The target is an HTH arsR-type domain-containing protein, possibly just one domain of it. Its site combines a largely nonpolar helical surface with acidic and amide side chains on the helices and adjoining loops.

Target sequence: MSQDIEAIANTLKLLSDGTRLTILALLKEKELCVCDLVDLLQTTQPNVSQHLRKLKNGGLVTETKRKQWVYYSLNMDEKPYLQGILDEMPSMKEQIDQLDPDCCR

The binder is a 119-residue nanobody that starts as: EVQLVESGGGLVQPGGSLRLSCAASGFTISEFWMSWVRQAPGKGLEWIGRIKRGGSTKYNPSLQSLVTISRDNSKNTLYLQMNSLRAEDTATYYCARFLIINGFFGYYWGQGTTVTVSS

Computed backbone of the complex, before any changes:
């Protein structure tokens, strides 16, 4: 079932990285594309893309293609414990509101 | 060691202009998202605006016609130009370096410089 200890442990390993946890906390507020995440995390696109691939392969994010851009959003299906973890994170809304509107849109 | 030192504050008449400086050391200012915030006496912090690594700026909509953020990368210095100053612009002005540390959005703050707008 979705509460399998091994499955939960594997998900927690993904979350143990500060960058991946921060990506999920940002996506809790809003779906974002790679350039938004690069801006907020102040790192490189290859670094962000590597983390997004790990999160996607772990079933934690979903890609949505809109025109020529790919957006990422949270996937919390069958992982209700993630809501509790993400609720402990500080709000990222203020920082997201400071993004440029045209970065990847 | 990271340091941010604001300067350029002082007494200015209403309608006047003032340029604040923020000298940075211990890091390269152009590699970080940098912000200006202010705190009027007895009030909370008010965000003024930020400049990103690529140089793009964004401002508090209520202030955007009155302020301009810029930087001089060769001097590792951030600037805030303020125009048409009013009494309500009296505040301590801070520059801040934005960064994420282990899942926290954090700011490294300067010590502040005080602007008083009075006739």
């Amino acid at each position: 079932m979705s509460q399998d200890i091994e499955a939960i442990a594997n998900t927690l390993k993904l979350l143990s990285d500060g960058t991946r946890l921060t990506i999920l906390a940002l996506l809790k507020e809003k779906e974002l594309c790679v350039c938004d995440l690069v801006d907020l995390l102040q790192t490189t696109q290859p670094n962000v893309s590597q983390h997004l691939r790990k999160l996607k392969n772990g079933g934690l994010v979903t890609e949505t293609k809109r025109k020529q851009w790919v957006y990422y959003s949270l996937n919390m299906d069958e992982k209700p414990y993630l809501q509790g973890i993400l609720d402990e994170m500080p709000s990222m809304k203020e920082q997201i509101d400071q993004l440029d509107p045209d970065c990847c849109r | 060691e990271v340091q941010l030192v604001e300067s350029g504050g002082g007494l200015v008449q209403p309608g006047g202009s003032l340029r604040l400086s923020c000298a940075a050391s211990g890091f390269t200012i152009s590699e970080f998202w940098m912000s200006w915030v202010r705190q009027a006496p007895g009030k909370g912090l008010e965000w003024i605006g930020r400049i990103k690594r690529g140089g793009s700026t964004k401002y508090n909509p209520s202030l955007q016609s009155l302020v301009t953020i810029s930087r001089d990368n060769s001097k590792n210095t951030l600037y805030l130009q303020m125009n048409s100053l009013r009494a309500e612009d009296t505040a301590t002005y801070y520059c801040a370096r934005f960064l994420i540390i282990n899942g926290f959005f954090g700011y490294y703050w300067g010590q502040g410089t005080t602007v008083t707008v009075s006739s």

Numbering runs sequentially along each chain. Every structure and outcome here reflects a computational prediction of the interface, not a laboratory measurement.

At the start, the binder's W33 in CDR1 lies against target D39, L40 and Q98. In CDR2, R50 pairs with target D100, and K52 with both D39 and D100. CDR3 brings I100 against target T22 and L41, and F105 against L26, M92 and Q95.

The first variant swaps F to N at position 32 and I to V at position 100, and computed binding goes up. Binder residue 32 only grazes target Q42 either way. The shorter valine keeps target L41 but lets go of T22, while binder W33 gains a hydrogen bond to target Q98. Neither swap can take the credit alone, and both enter the running best.

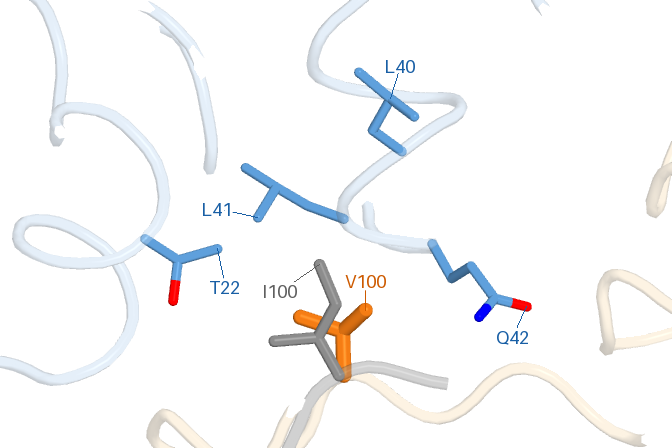
I to V at position 100 near target T22, L40, L41 and Q42, with the old side chain gray, the new one orange and target residues blue. Only one of the repeated predictions is pictured each time, with dashes for its possible hydrogen bonds; the text follows the consensus of the predictions, so the two can differ.

Swapping N to R at position 32 and F to I at position 105 is expected to hurt. Arginine stays as peripheral as asparagine. Binder F105 rests on target M92 and Q95, whereas isoleucine keeps M92 and trades Q95 for T22, suggesting that a branched chain covers this surface less well than a flat ring.

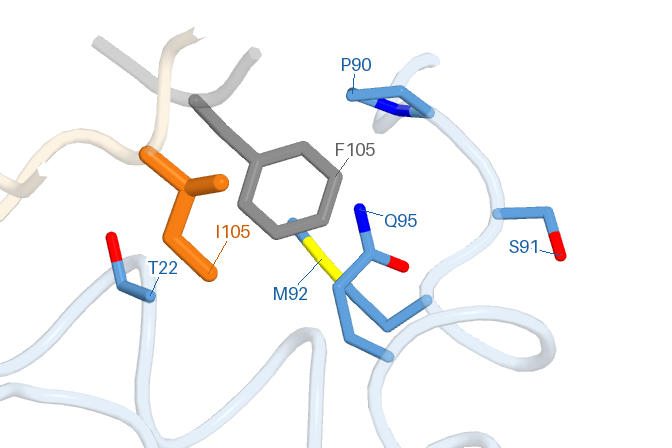
F to I at position 105, with target T22, M92 and Q95.

With K to H at position 52 and F to H at position 105, computed binding falls sharply. The binder cannot be placed reliably, so its new contacts are unknown. Mostly neutral histidine probably cannot replace the lysine's salt bridges to target D39 and D100, and it is more polar than the phenylalanine beside target M92.

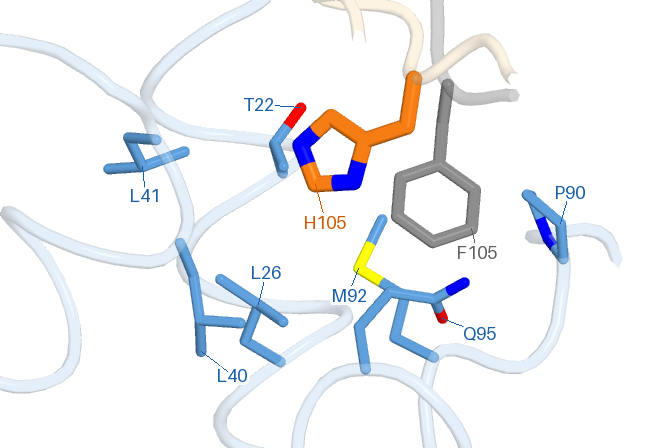
F to H at position 105, overlaid on the earlier pose near target L26, L41, M92 and Q95.

Changing K to Y at position 52 and R to Y at position 53 is expected to hurt badly. No dependable binding geometry emerges. In the running best, R53 leans on target Q42 and hydrogen bonds to the T43 backbone. Removing two positive charges beside an acidic patch is a plausible cause, though the swaps cannot be separated.

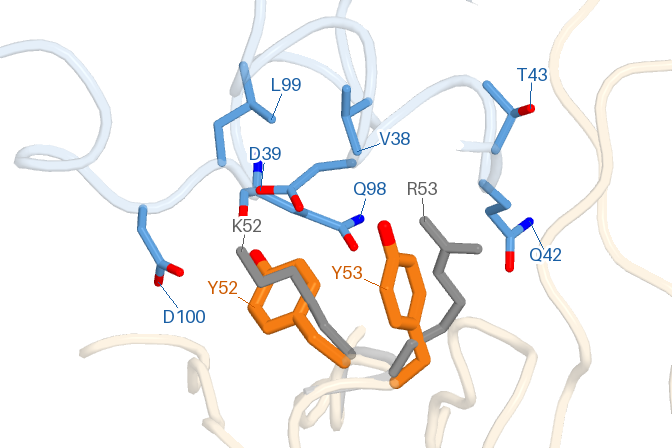
K to Y at position 52 and R to Y at position 53, overlaid on the earlier pose near target D39, Q42, T43 and D100.

With S to I at position 35 and Y to N at position 107, computed binding goes down. The serine brushes target Q98 and the tyrosine hydrogen bonds to target Q95, but neither replacement holds a steady contact. The binder shifts, and its W33 and R50 exchange hydrogen bonds with target Q98 for ones to the backbones of target D39 and L99, respectively.

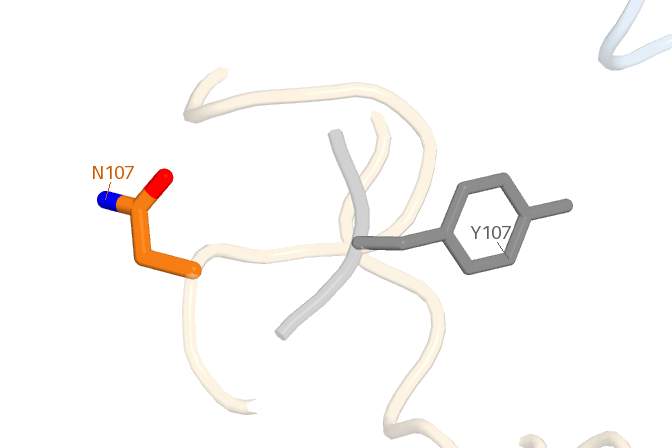
Y to N at position 107, with the old binder overlaid on the new pose.

A single swap, W to L at position 33, sends computed binding steeply down. The tryptophan spans target D39, L40 and Q98, hydrogen bonds to Q98, and makes a backbone hydrogen bond with Q42. Leucine leaves the binder's placement uncertain, presumably because it lacks the indole's breadth and its hydrogen bond donor.

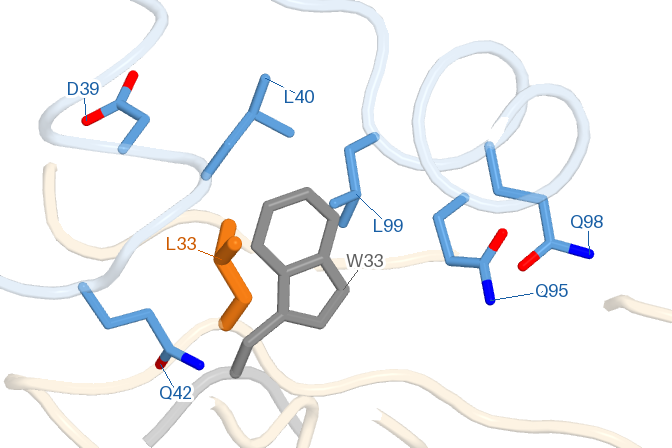
W to L at position 33, with target D39, L40, Q42 and Q98.

Swapping E to Q at position 31 leaves computed binding about level. Both side chains only skim target Q42, so the charge seems to matter little here. The running best keeps its glutamate.

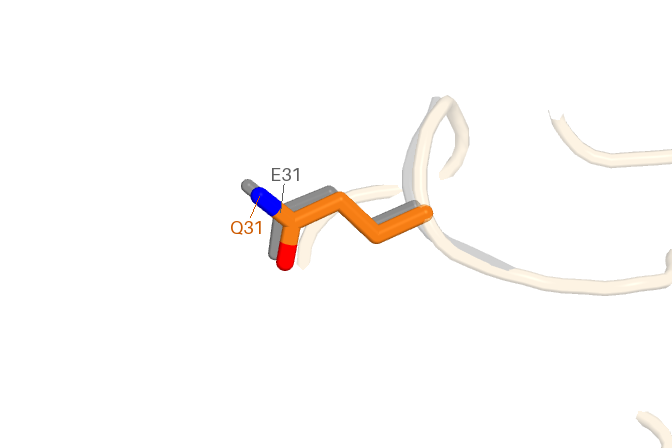
E to Q at position 31, with no target residue near enough to draw.

Together, R to Y at position 50 and Y to Q at position 107 are expected to hurt greatly. Binder R50 normally lies along target Q98, hydrogen bonds to its backbone and forms a salt bridge with D100. Tyrosine cannot supply that charge, and the second swap may also cost the bond to target Q95, but there is no trustworthy pose to inspect.

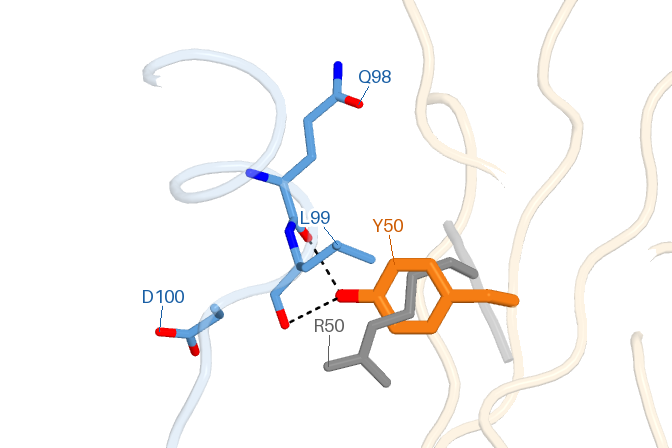
R to Y at position 50, with target Q98, L99 and D100.

The variant with S to Y at position 35 and R to H at position 53 makes little difference to computed binding and is not kept. Tyrosine reaches target Q98, while histidine loses the bond to the target's T43 backbone and scarcely meets Q42. Binder F105 gains target L41 as binder W33 and R50 shed some contacts, so gains and losses may cancel.

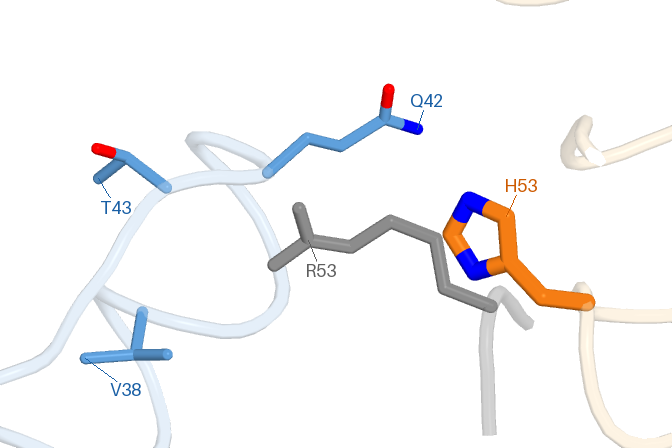
R to H at position 53, with target V38, Q42 and T43.

After W to T at position 33 and N to Y at position 102, computed binding drops heavily. The prediction settles on no clear arrangement. Binder N102 has only a glancing contact with target G18, so the missing tryptophan is the likelier cause, consistent with the leucine swap at position 33.

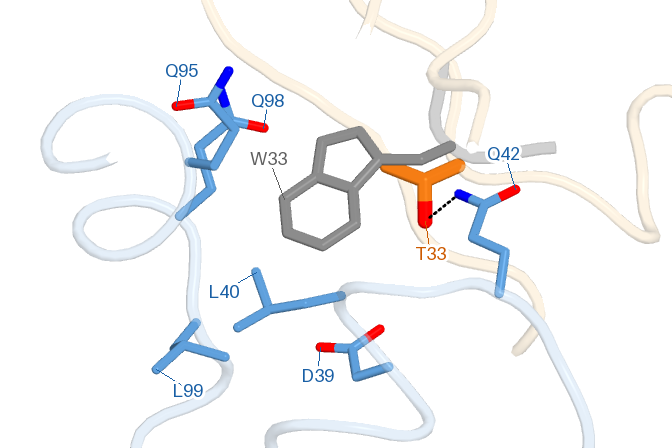
W to T at position 33, with target D39, L40, Q42 and Q98.

Pairing N to Y at position 32 with F to E at position 105 lowers computed binding. Binder residue 32 again stays at the fringe of target Q42. Glutamate finds no lasting partner where the ring met target M92 and Q95, and binder V100 loses target L41, among other changes. A carboxylate probably suits this greasy patch poorly.

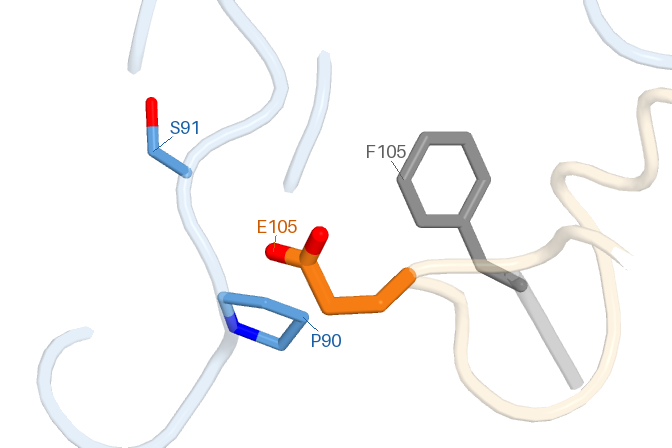
F to E at position 105 near target P90 and S91, with the old binder overlaid on the new pose.

The swaps G to Y at position 103 and Y to Q at position 107 are expected to hurt. The new tyrosine settles against target P90 and Q95, but glutamine loses the hydrogen bond to Q95. Binder F105 also leaves target M92 and Q95, while binder V100 moves from target L41 to L40 and M92. Bulk in place of glycine may be rearranging CDR3.

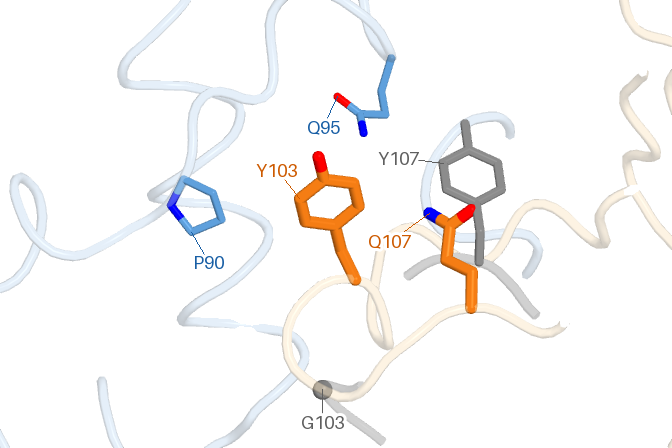
G to Y at position 103 and Y to Q at position 107 near target P90 and Q95, with the old binder overlaid on the new pose.

On its own, F to L at position 98 raises computed binding, and it joins the running best. Leucine preserves the backbone hydrogen bond with target Q42 and gives up the ring's contact with Q95. That loss does not explain the gain, though a smaller side chain might let neighboring residues seat better.

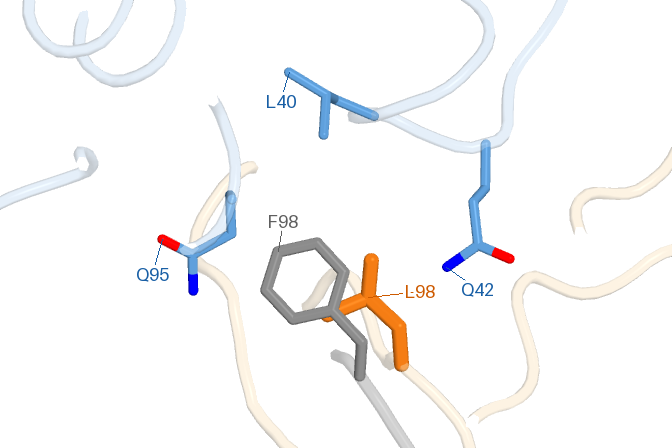
F to L at position 98, with target L40, Q42 and Q95.

With G to N at position 103 and F to V at position 105, computed binding goes far down. In the current running best, G103 makes a backbone hydrogen bond with target T22, and F105 covers target L26, L40, L41, M92 and Q95. Asparagine loses that bond and merely brushes target G18, while valine retains only M92, apparently too small to fill the patch.

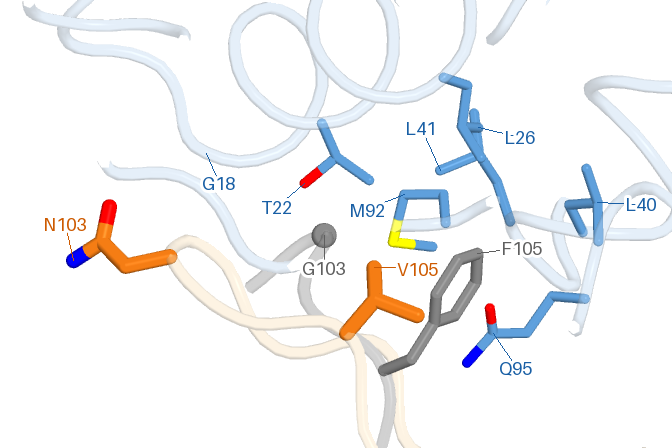
G to N at position 103 and F to V at position 105, with target G18, T22, L26, L41 and M92.

The swap R to K at position 50 is expected to hurt severely. Lysine keeps the positive charge, yet the binder no longer docks in a well-defined way. Charge alone is evidently not enough: arginine's longer reach and flat guanidinium probably let it lie on target Q98, bond to that residue's backbone and pair with D100 all at once.

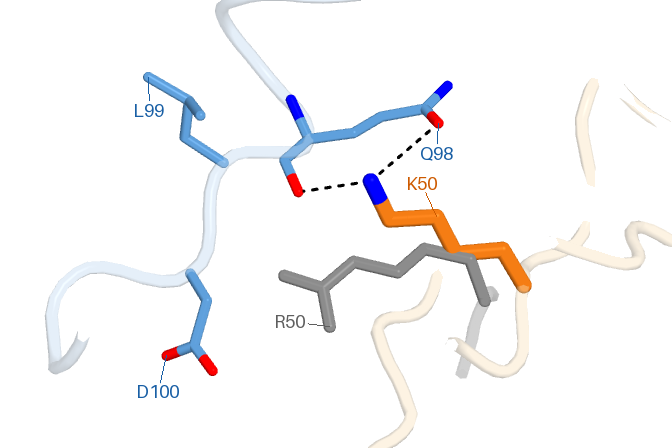
R to K at position 50, with target Q98, L99 and D100.

Swapping G to D at position 54 and L to V at position 99 is expected to help greatly, and both carry into the running best. Binder residue 54 makes no lasting contact with the target before or after, and binder residue 99 only grazes target Q42. Binder R53 gains a hydrogen bond to the Q42 backbone, while binder S56 loses its bond to target D100 and binder V100 its contact with Q42. These changes do not account for so large a gain; an effect on loop shape is possible.

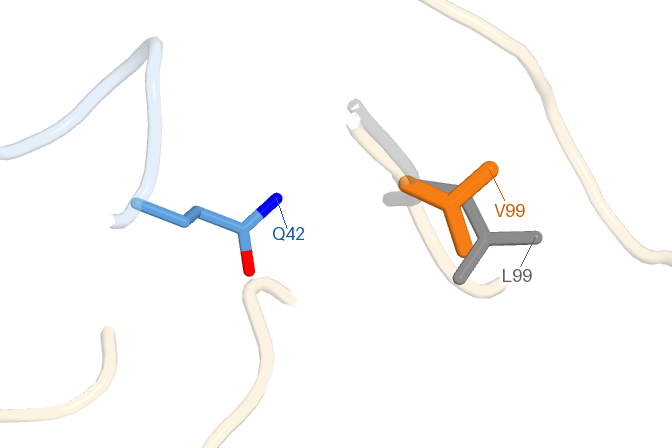
L to V at position 99, with target Q42.

With N to D at position 102, computed binding stays about the same, and the running best keeps asparagine. Either side chain only skirts target G18 and T19, so the added charge appears to have little to act on.

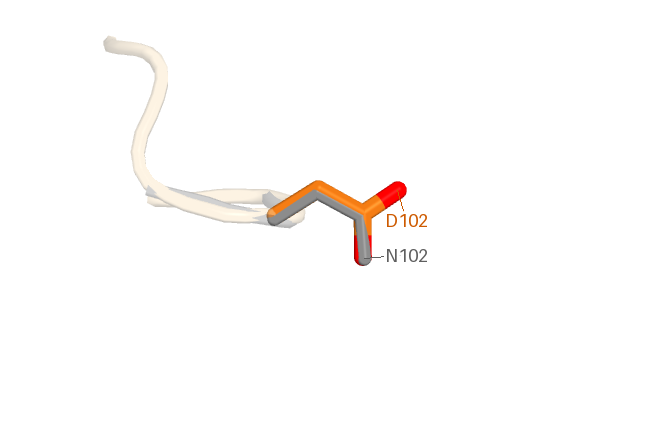
N to D at position 102, with no target residue near enough to draw.

The best design overall carries F to N at position 32, G to D at position 54, F to L at position 98, L to V at position 99 and I to V at position 100. Its computed binding is far above that of the start, and its interface is predicted with confidence.

Its sequence is: EVQLVESGGGLVQPGGSLRLSCAASGFTISENWMSWVRQAPGKGLEWIGRIKRDGSTKYNPSLQSLVTISRDNSKNTLYLQMNSLRAEDTATYYCARLVVINGFFGYYWGQGTTVTVSS

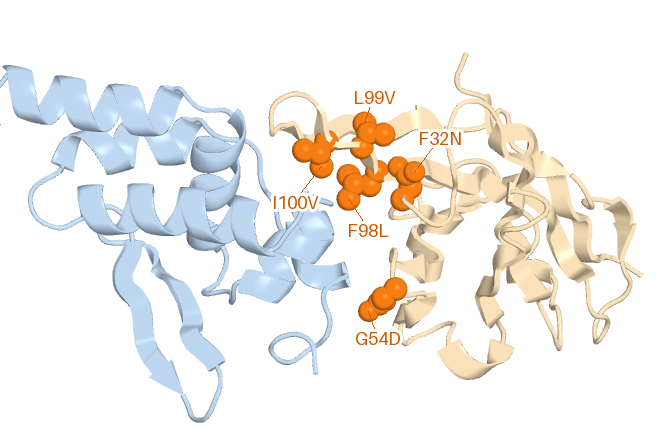
The whole final complex, with the target pale blue, the binder pale orange and the side chains that differ from the start as orange spheres.

Against this target, the predictions favor a broad tryptophan at binder position 33, spanning target D39, L40, Q42 and Q98. They favor arginine specifically at position 50, facing target Q98 and D100. Lysine at 52 appears to suit target D39 and D100, and phenylalanine at 105 the nonpolar patch around target L26, L40, L41 and M92, though both readings rest on paired swaps. The same caution applies to keeping glycine at binder position 103 beside target T22, and tyrosine at 107.

Around these anchors, the predictions prefer modest aliphatic side chains in CDR3: leucine at 98 and, with the credit shared, valines at 99 and 100 alongside asparagine at 32 and aspartate at 54. Binder positions 31 and 102 tolerate either an acid or its amide. The swaps to avoid, on this computed evidence, are those that shrink the tryptophan, replace the basic residues at 50 or 52, add bulk at 103, or put a smaller or polar side chain at 105.